# Mutating an antibody Fv against an archaeal thioesterase

The surface this antibody Fv covers on its target, an archaeal thioesterase, consists of the N-terminal segment, neighboring strands and loops, and the C-terminal end. It mixes hydrophobic side chains with charges of both signs. All structures and changes in binding described here are computational predictions, and none has been checked by experiment.

Target sequence: MLWMTSLDDFNFKVEIPIAWGDMDAFNHVNNTRFFRYFETARIRYFEKVGFIETMEKHSIGPILANISAKFIKPLFYPDIVTVGTRVTSIEPTQFVMEYIIESHSKGIAAIGESKIVVYDYKSSEITTLPDTVRTRIREIDSI

Starting Fv: VH: QVQLQESGPGLVKPSETLSLTCTVSGFSIENAYNHWVRQAPGKGLEWLGVILNDVVLSYNTPFTSRLTISVDTSKNQFSLKLSSVTAADTAVYYCARYHKKDGDHWGQGTLVTVSS VL: EIVLTQSPDFQSVTPKEKVTITCRASQSVNKFLHWYQQKPDQSPKLLIKHATTLQSGIPSRFSGSGSGTDFTLTINSLEAEDAATYYCQQISSSTATFGQGTKLEIK

Predicted starting complex, target first:
């Protein structure tokens, strides 16, 4: 949970230009698109820590168990957002990620949290996070 | 220079609602984490809740049914209402603000006594 | 739910000496632990954010260390103005909690 943090507290960030088509009939970015921005940051984080590689090579990958957001300000085209994401709690078979979306023009637009469960897709069982991925997570997020 | 000032009644009767306002000067309350914290006489700090812009991010669990935090952006103020108070709610109430550029700033605190 | 236990509750200390205050969490809070100073009759002040990050304007004699469940605030060469109550605070859960406080007095 992000109560005394800002984008500067995140070591992993991605920039996402808002697409004109992300806006809905109410003339702002639809809230469901915020979850896509979270997802873009999350997937790039997983690439960075080698979790996509373990999914491809060993069928050990993530299941998104839940995700939530607090929407602070509306977003509009044109704009660029920076999305920070990090792991804040890590357990043998699951971890918690946090997100912040900051508009270059409007400041903090949303914060979010998700729970990721580690899953072996060959055996259809919950499993432990590979040590190499765990180590990289600890290094990036200083945990 | 950022300054925070708590204001509101210093005496509240049991079962009534405690209401306080924090006026922030020198800086906007927007894009900052605005908190309420209290301290019973002779005791430690107790966090009550936090609001970012007009969105409450969290209330401390014992207070979720009684506590409301809100903002008035036009006045650069954020406020606390605590309903159904008892003597256990007697405390010094602090407002506090955190922003990445300016760090933390606290009001001087205001004592609210709950007594018949 | 997460309980922070500080040690000691009280310490009488001599100027220029090194002071160590500990904070132990009932479950891991990773690095999401803050330290505050509250001088007598004053508002609290943030000293250290995220276990180790010294805040702007705080003297370099203050430092923080630890992660997980065990955290330490260190004052390397105590000054008279450091007489205060010190609190740790965690924010890794859906709530924020403070430790019970450690009061430092000057001998």

Numbering is sequential along each chain and follows no antibody scheme. Fv residues are labeled heavy or light. Each design is made from the template, the best sequence so far, beginning with the starting Fv.

1. Heavy Asn31→Asp, light Ser92→Arg and light Ser94→Arg together are expected to enhance affinity. In CDR-H1, Asn31 only grazes the target, whereas Asp31 forms a salt bridge with target Lys73, replacing the one from heavy Glu30. In CDR-L3, the two serines make little or no contact, but the longer Arg92 hydrogen-bonds to target Ser89 and Arg94 pairs with target Glu113. Better polar complementarity probably explains the gain, although no mutation is tested alone. This design becomes the template.

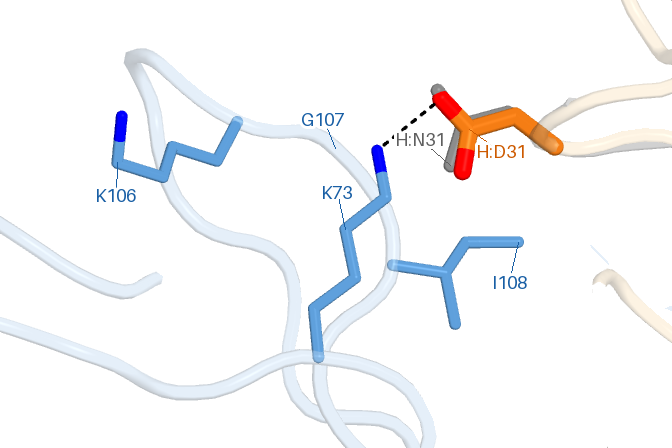
Heavy Asn31→Asp, with the old side chain in gray, the new one in orange, and target Lys73, Lys106, Gly107 and Ile108 in blue. In every panel, a dashed line is a polar contact in that particular model; the text counts only contacts that most of the models share.

2. With heavy Glu30→Asp, light Phe32→Tyr and light Thr95→Gln, predicted affinity is essentially unchanged. The shorter heavy Asp30 gives up a marginal contact with target Lys73. Light Tyr32, in CDR-L1, still rests on target Thr88 and also reaches target Leu2, while light position 95 makes no lasting contact in either form. The template is kept.

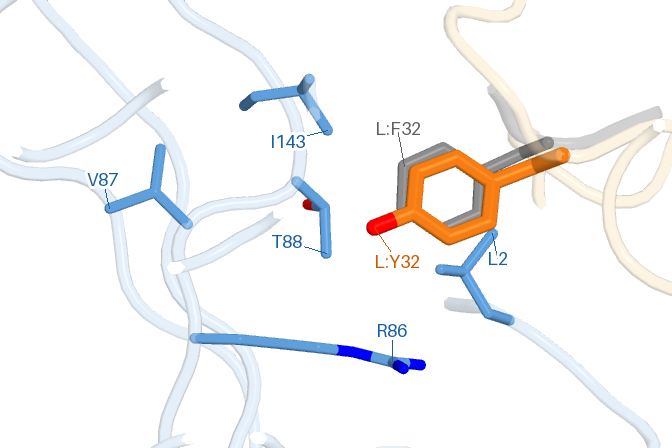
Light Phe32→Tyr beside target Leu2, Arg86, Thr88 and Ile143.

3. Heavy Tyr33→Gln, Asn53→Gly and Tyr98→Phe make predicted binding much weaker. In the template, heavy Tyr33 lies along target residues Leu2 to Thr5 and hydrogen-bonds to the backbone of the last. Heavy Asn53 touches target Ile72, and heavy Tyr98 touches target Met4. The mutant cannot be placed reliably on the target, so its contacts are unknown. Trimming side chains in all three heavy CDRs may remove too much packing. The design is discarded.

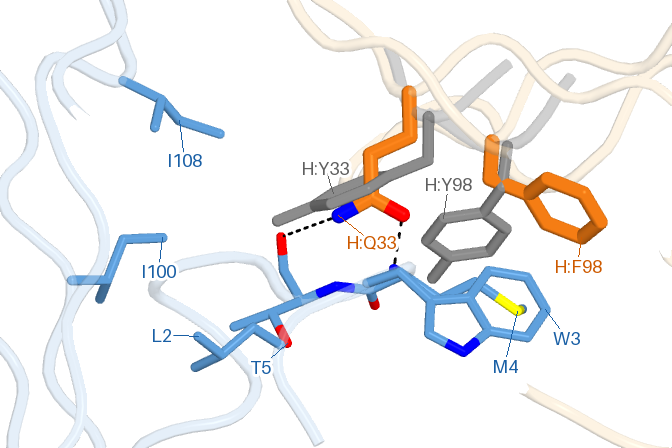
Heavy Tyr33→Gln and Tyr98→Phe with target Leu2, Trp3, Met4 and Thr5.

4. Predicted affinity responds to heavy Ala32→Ser, heavy Asp104→Leu and light Thr95→Gln by rising. Of the three positions, only heavy 104, in CDR-H3, gains a steady contact: leucine packs against target Met4, a nonpolar partner that suits it better than it suits aspartate. Elsewhere, heavy Glu30 regains its salt bridge with target Lys73, and light Lys49 loses a hydrogen bond to the backbone of target Met4. The new packing is a plausible cause, but it is not isolated. All three mutations enter the template.

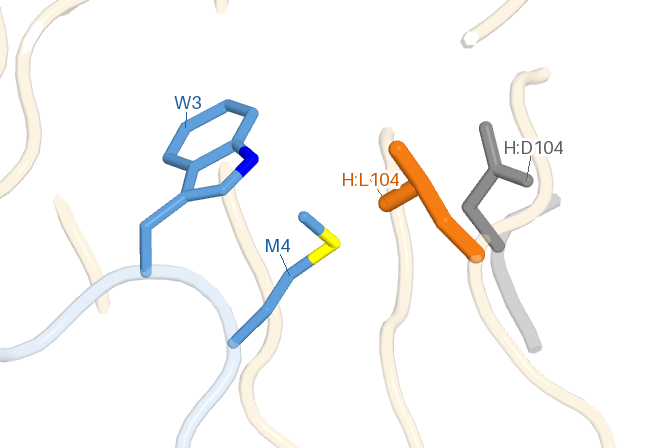
Heavy Asp104→Leu next to target Trp3 and Met4.

5. Heavy Tyr33→Phe alone leaves predicted binding about the same. Removing the hydroxyl removes the hydrogen bond to the backbone of target Thr5. The ring still lies against that residue and trades target Leu2 for Ile108, while heavy Tyr98 also comes to touch target Thr5. The hydrogen bond appears dispensable, or is offset by packing. The template retains tyrosine.

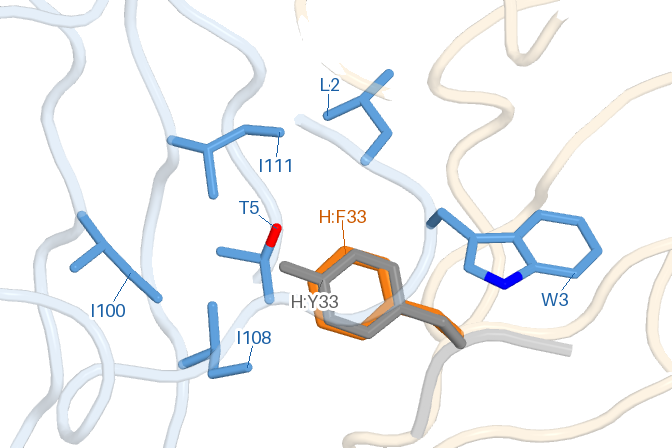
Heavy Tyr33→Phe among target Leu2, Thr5, Ile108 and Ile111.

6. When heavy Leu52→Val is combined with light Lys49→Arg and Gln89→Leu, predicted affinity falls sharply. Heavy Leu52, in CDR-H2, spans target Ile72 and Ile108, but the shorter valine reaches only the first. Light Lys49, a framework residue, forms a salt bridge with target Asp9, whereas arginine merely brushes target Met1. Light position 89 contacts target Trp3 either way. The losses seem to outweigh new contacts from heavy Tyr33 to target Ile108 and from light Ser93 to target Glu113. The template stands.

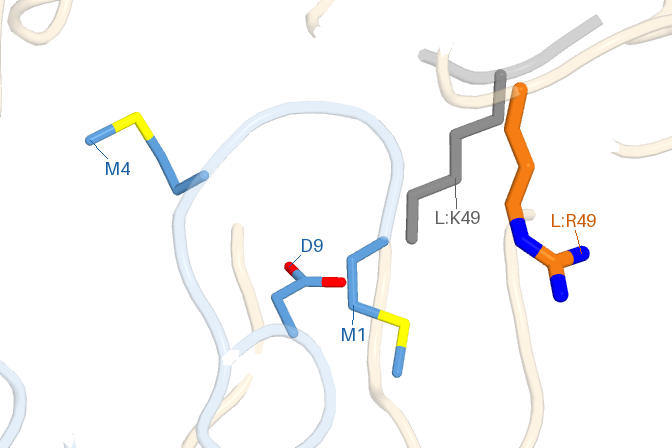
Light Lys49→Arg near target Met1, Met4 and Asp9.

7. Heavy Lys100→Asn, light His34→Val and light Arg94→Asp have little net effect on predicted affinity. Heavy position 100, in CDR-H3, stays against target Ser6 and exchanges a salt bridge with target Glu102 for a hydrogen bond to target Asp8, which may compensate. Light Val34 keeps little of the histidine's contact with target Met4. Light Arg94 only skims the target in this template, so it probably has little to lose, and the aspartate makes no steady contact. Light Arg92 also loses its bond to target Ser89. None of these mutations is kept.

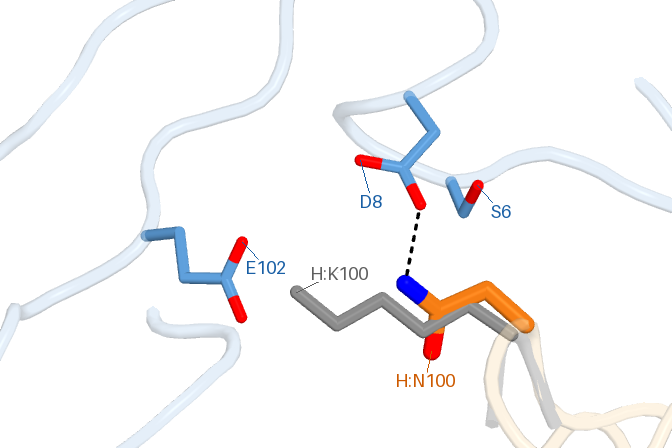
Heavy Lys100→Asn with target Ser6, Asp8 and Glu102.

8. Heavy Asp31→Phe, heavy Lys100→Tyr and light Gln89→Ile are expected to reduce affinity greatly. The two heavy mutations replace the salt-bridge partners of target Lys73 and Glu102 with bulky, uncharged rings, and the light mutation alters a neighbor of target Trp3. Lost charge pairing or crowding could be responsible, but the modelled complex is too uncertain to show new contacts. The template is unchanged.

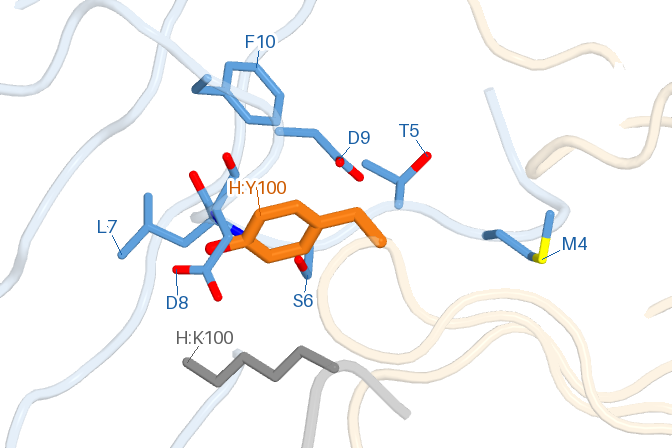
Heavy Lys100→Tyr, superimposed on the template's pose, beside target residues Met4 to Phe10.

9. With the single mutation light Asn30→Lys, predicted binding is far weaker. Both side chains at this CDR-L1 position touch target Ile143, but the adjacent light Lys31 loses its hydrogen bond to the backbone of target Asp141. The longer, charged residue may disturb how the loop meets the target's C-terminus, although so small a change in contacts does not fully explain the drop. Asparagine stays.

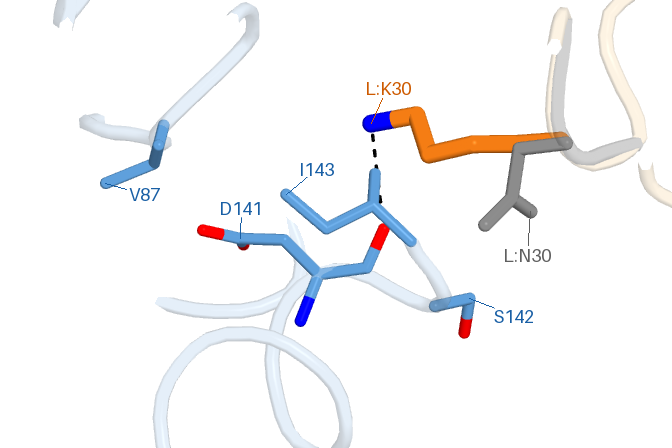
Light Asn30→Lys, with the template superimposed on the new pose, near target Val87, Asp141, Ser142 and Ile143.

10. Heavy Tyr33→Phe, heavy Lys100→Glu and light Asn30→Asp lower predicted affinity steeply. Heavy Glu100 still touches target Ser6, but in place of a salt bridge it sets a negative charge near target Asp8 and Glu102. Repulsion is a likely contributor, since neutral asparagine is tolerated here in design 7. Heavy Phe33, harmless alone, contacts target Thr5, Ile108 and Ile111, while heavy Leu57 loses the last of these. Light Asp30 remains against target Ile143 but may share responsibility, given design 9. The design is set aside.

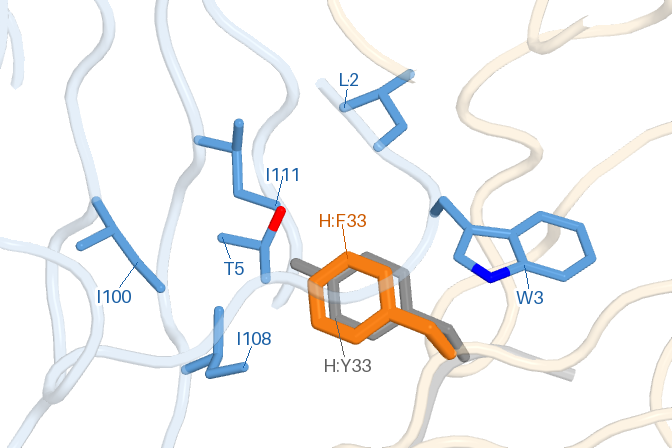
Heavy Tyr33→Phe with target Leu2, Thr5, Ile108 and Ile111.

11. Light Ile91→Thr, in CDR-L3, makes predicted binding stronger. Both residues pack against target Trp3, but with threonine present, heavy His35 gains a hydrogen bond to that tryptophan. Heavy Tyr98 also takes over the packing on target Thr5 from heavy Tyr33, which loses its hydrogen bond there. The smaller side chain may let the tryptophan settle more favorably between the two chains. This design becomes the template.

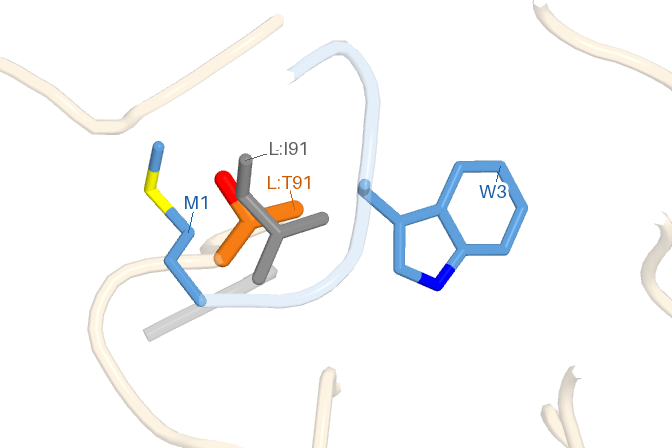
Light Ile91→Thr beside target Met1 and Trp3.

12. Light Phe32→Tyr, now alone, produces no appreciable change in predicted affinity. The ring keeps its contacts with target Met1 and Thr88 and loses the one with target Arg86, and the hydroxyl finds no hydrogen-bond partner on the target. As in design 2, either aromatic residue seems to serve. The template keeps phenylalanine.

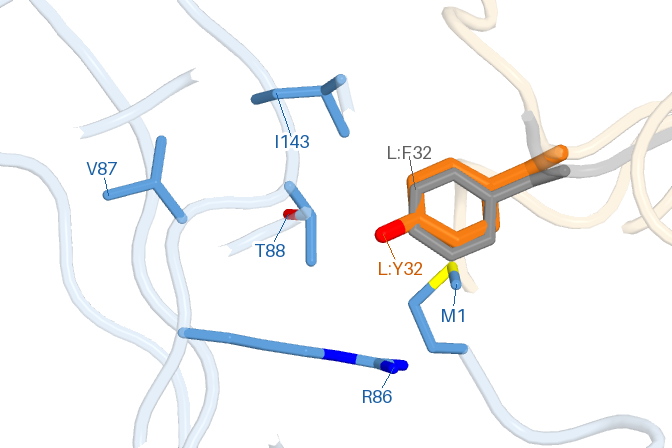
Light Phe32→Tyr among target Met1, Arg86, Thr88 and Ile143.

13. After heavy Tyr33→Phe, heavy Val55→Glu and light Phe32→Lys, predicted affinity falls a long way. Heavy Phe33 contacts target Leu2 and Ile108, and heavy Glu55 stays on target Ile72 while turning a packing contact with target Lys70 into a salt bridge. Light Lys32, however, gives up the ring's packing and brings a positive charge close to target Arg86. Light Asn30 and Lys31 also lose their hydrogen bonds to the backbone of target Thr88 and Asp141. Disruption of CDR-L1 is the likeliest explanation, and the template is retained.

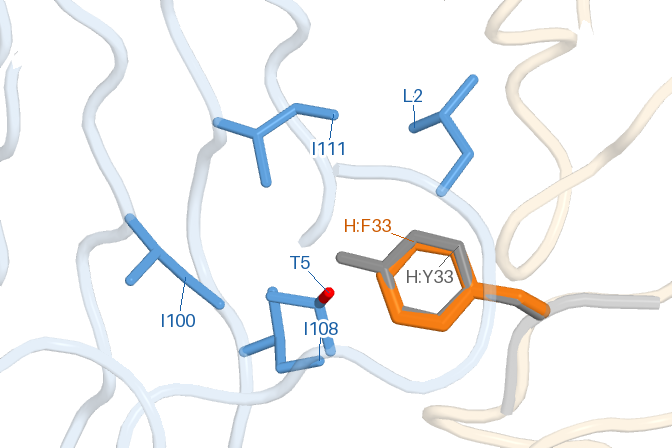
Heavy Tyr33→Phe near target Leu2, Thr5, Ile100 and Ile108.

14. Light Ala96→Gly leaves predicted affinity roughly level. Without its methyl group, this CDR-L3 residue scarcely reaches target Trp3, and heavy His35 loses its hydrogen bond to the same residue. That bond alone may therefore not explain the gain in design 11. Alanine is kept.

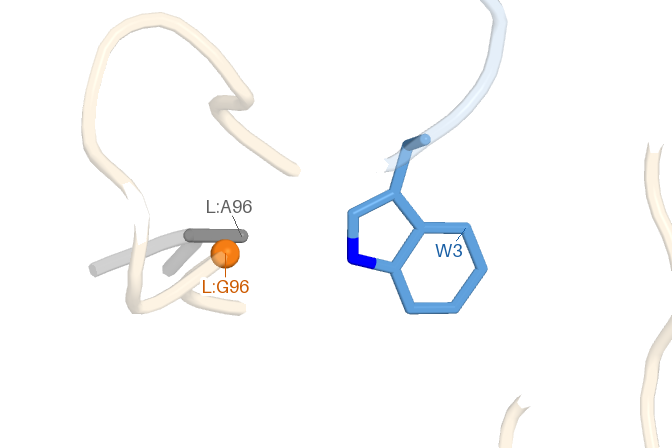
Light Ala96→Gly next to target Trp3.

The best design overall is design 11, whose predicted binding is much stronger than that of the starting Fv and whose interface is modelled with confidence. It carries heavy Asn31→Asp, Ala32→Ser and Asp104→Leu, with light Ile91→Thr, Ser92→Arg, Ser94→Arg and Thr95→Gln.

Final Fv: VH: QVQLQESGPGLVKPSETLSLTCTVSGFSIEDSYNHWVRQAPGKGLEWLGVILNDVVLSYNTPFTSRLTISVDTSKNQFSLKLSSVTAADTAVYYCARYHKKDGLHWGQGTLVTVSS VL: EIVLTQSPDFQSVTPKEKVTITCRASQSVNKFLHWYQQKPDQSPKLLIKHATTLQSGIPSRFSGSGSGTDFTLTINSLEAEDAATYYCQQTRSRQATFGQGTKLEIK

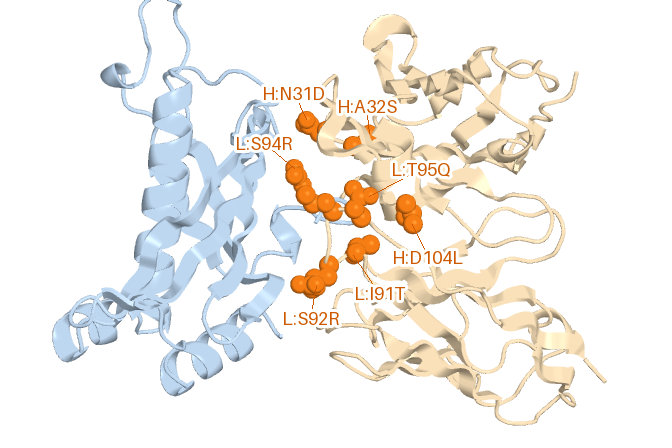
The final complex, with the target in pale blue, the Fv in pale orange and the side chains that differ from the start as orange spheres.

Against this target, the predictions favor a largely hydrophobic pocket between the two chains for the N-terminal segment. Target Trp3 is enclosed by heavy His35, Val37, Trp47, Leu104 and Trp106 and by light Gln89, Thr91 and Ala96, with threonine preferred to isoleucine at light 91. Heavy Tyr98 and light His34 and Leu46 cover target Met4, and heavy Leu52 spans target Ile72 and Ile108.

Around this core, they favor matched polar partners: heavy Asp31 for target Lys73, heavy Lys100 for target Glu102, light Lys49 for target Asp9, and light Arg92 and Arg94 for target Ser89 and Glu113, although design 7 suggests that not all are essential. CDR-L1 fares best with asparagine at light 30 and an aromatic ring at light 32, and heavy 33 accepts tyrosine or phenylalanine. The predictions argue directly against lysine at light 30. Less certainly, because the evidence comes from combined mutations, they disfavor an acidic or aromatic residue at heavy 100, a positive charge at light 32, and trimming the heavy-chain side chains that cover the target's hydrophobic patches.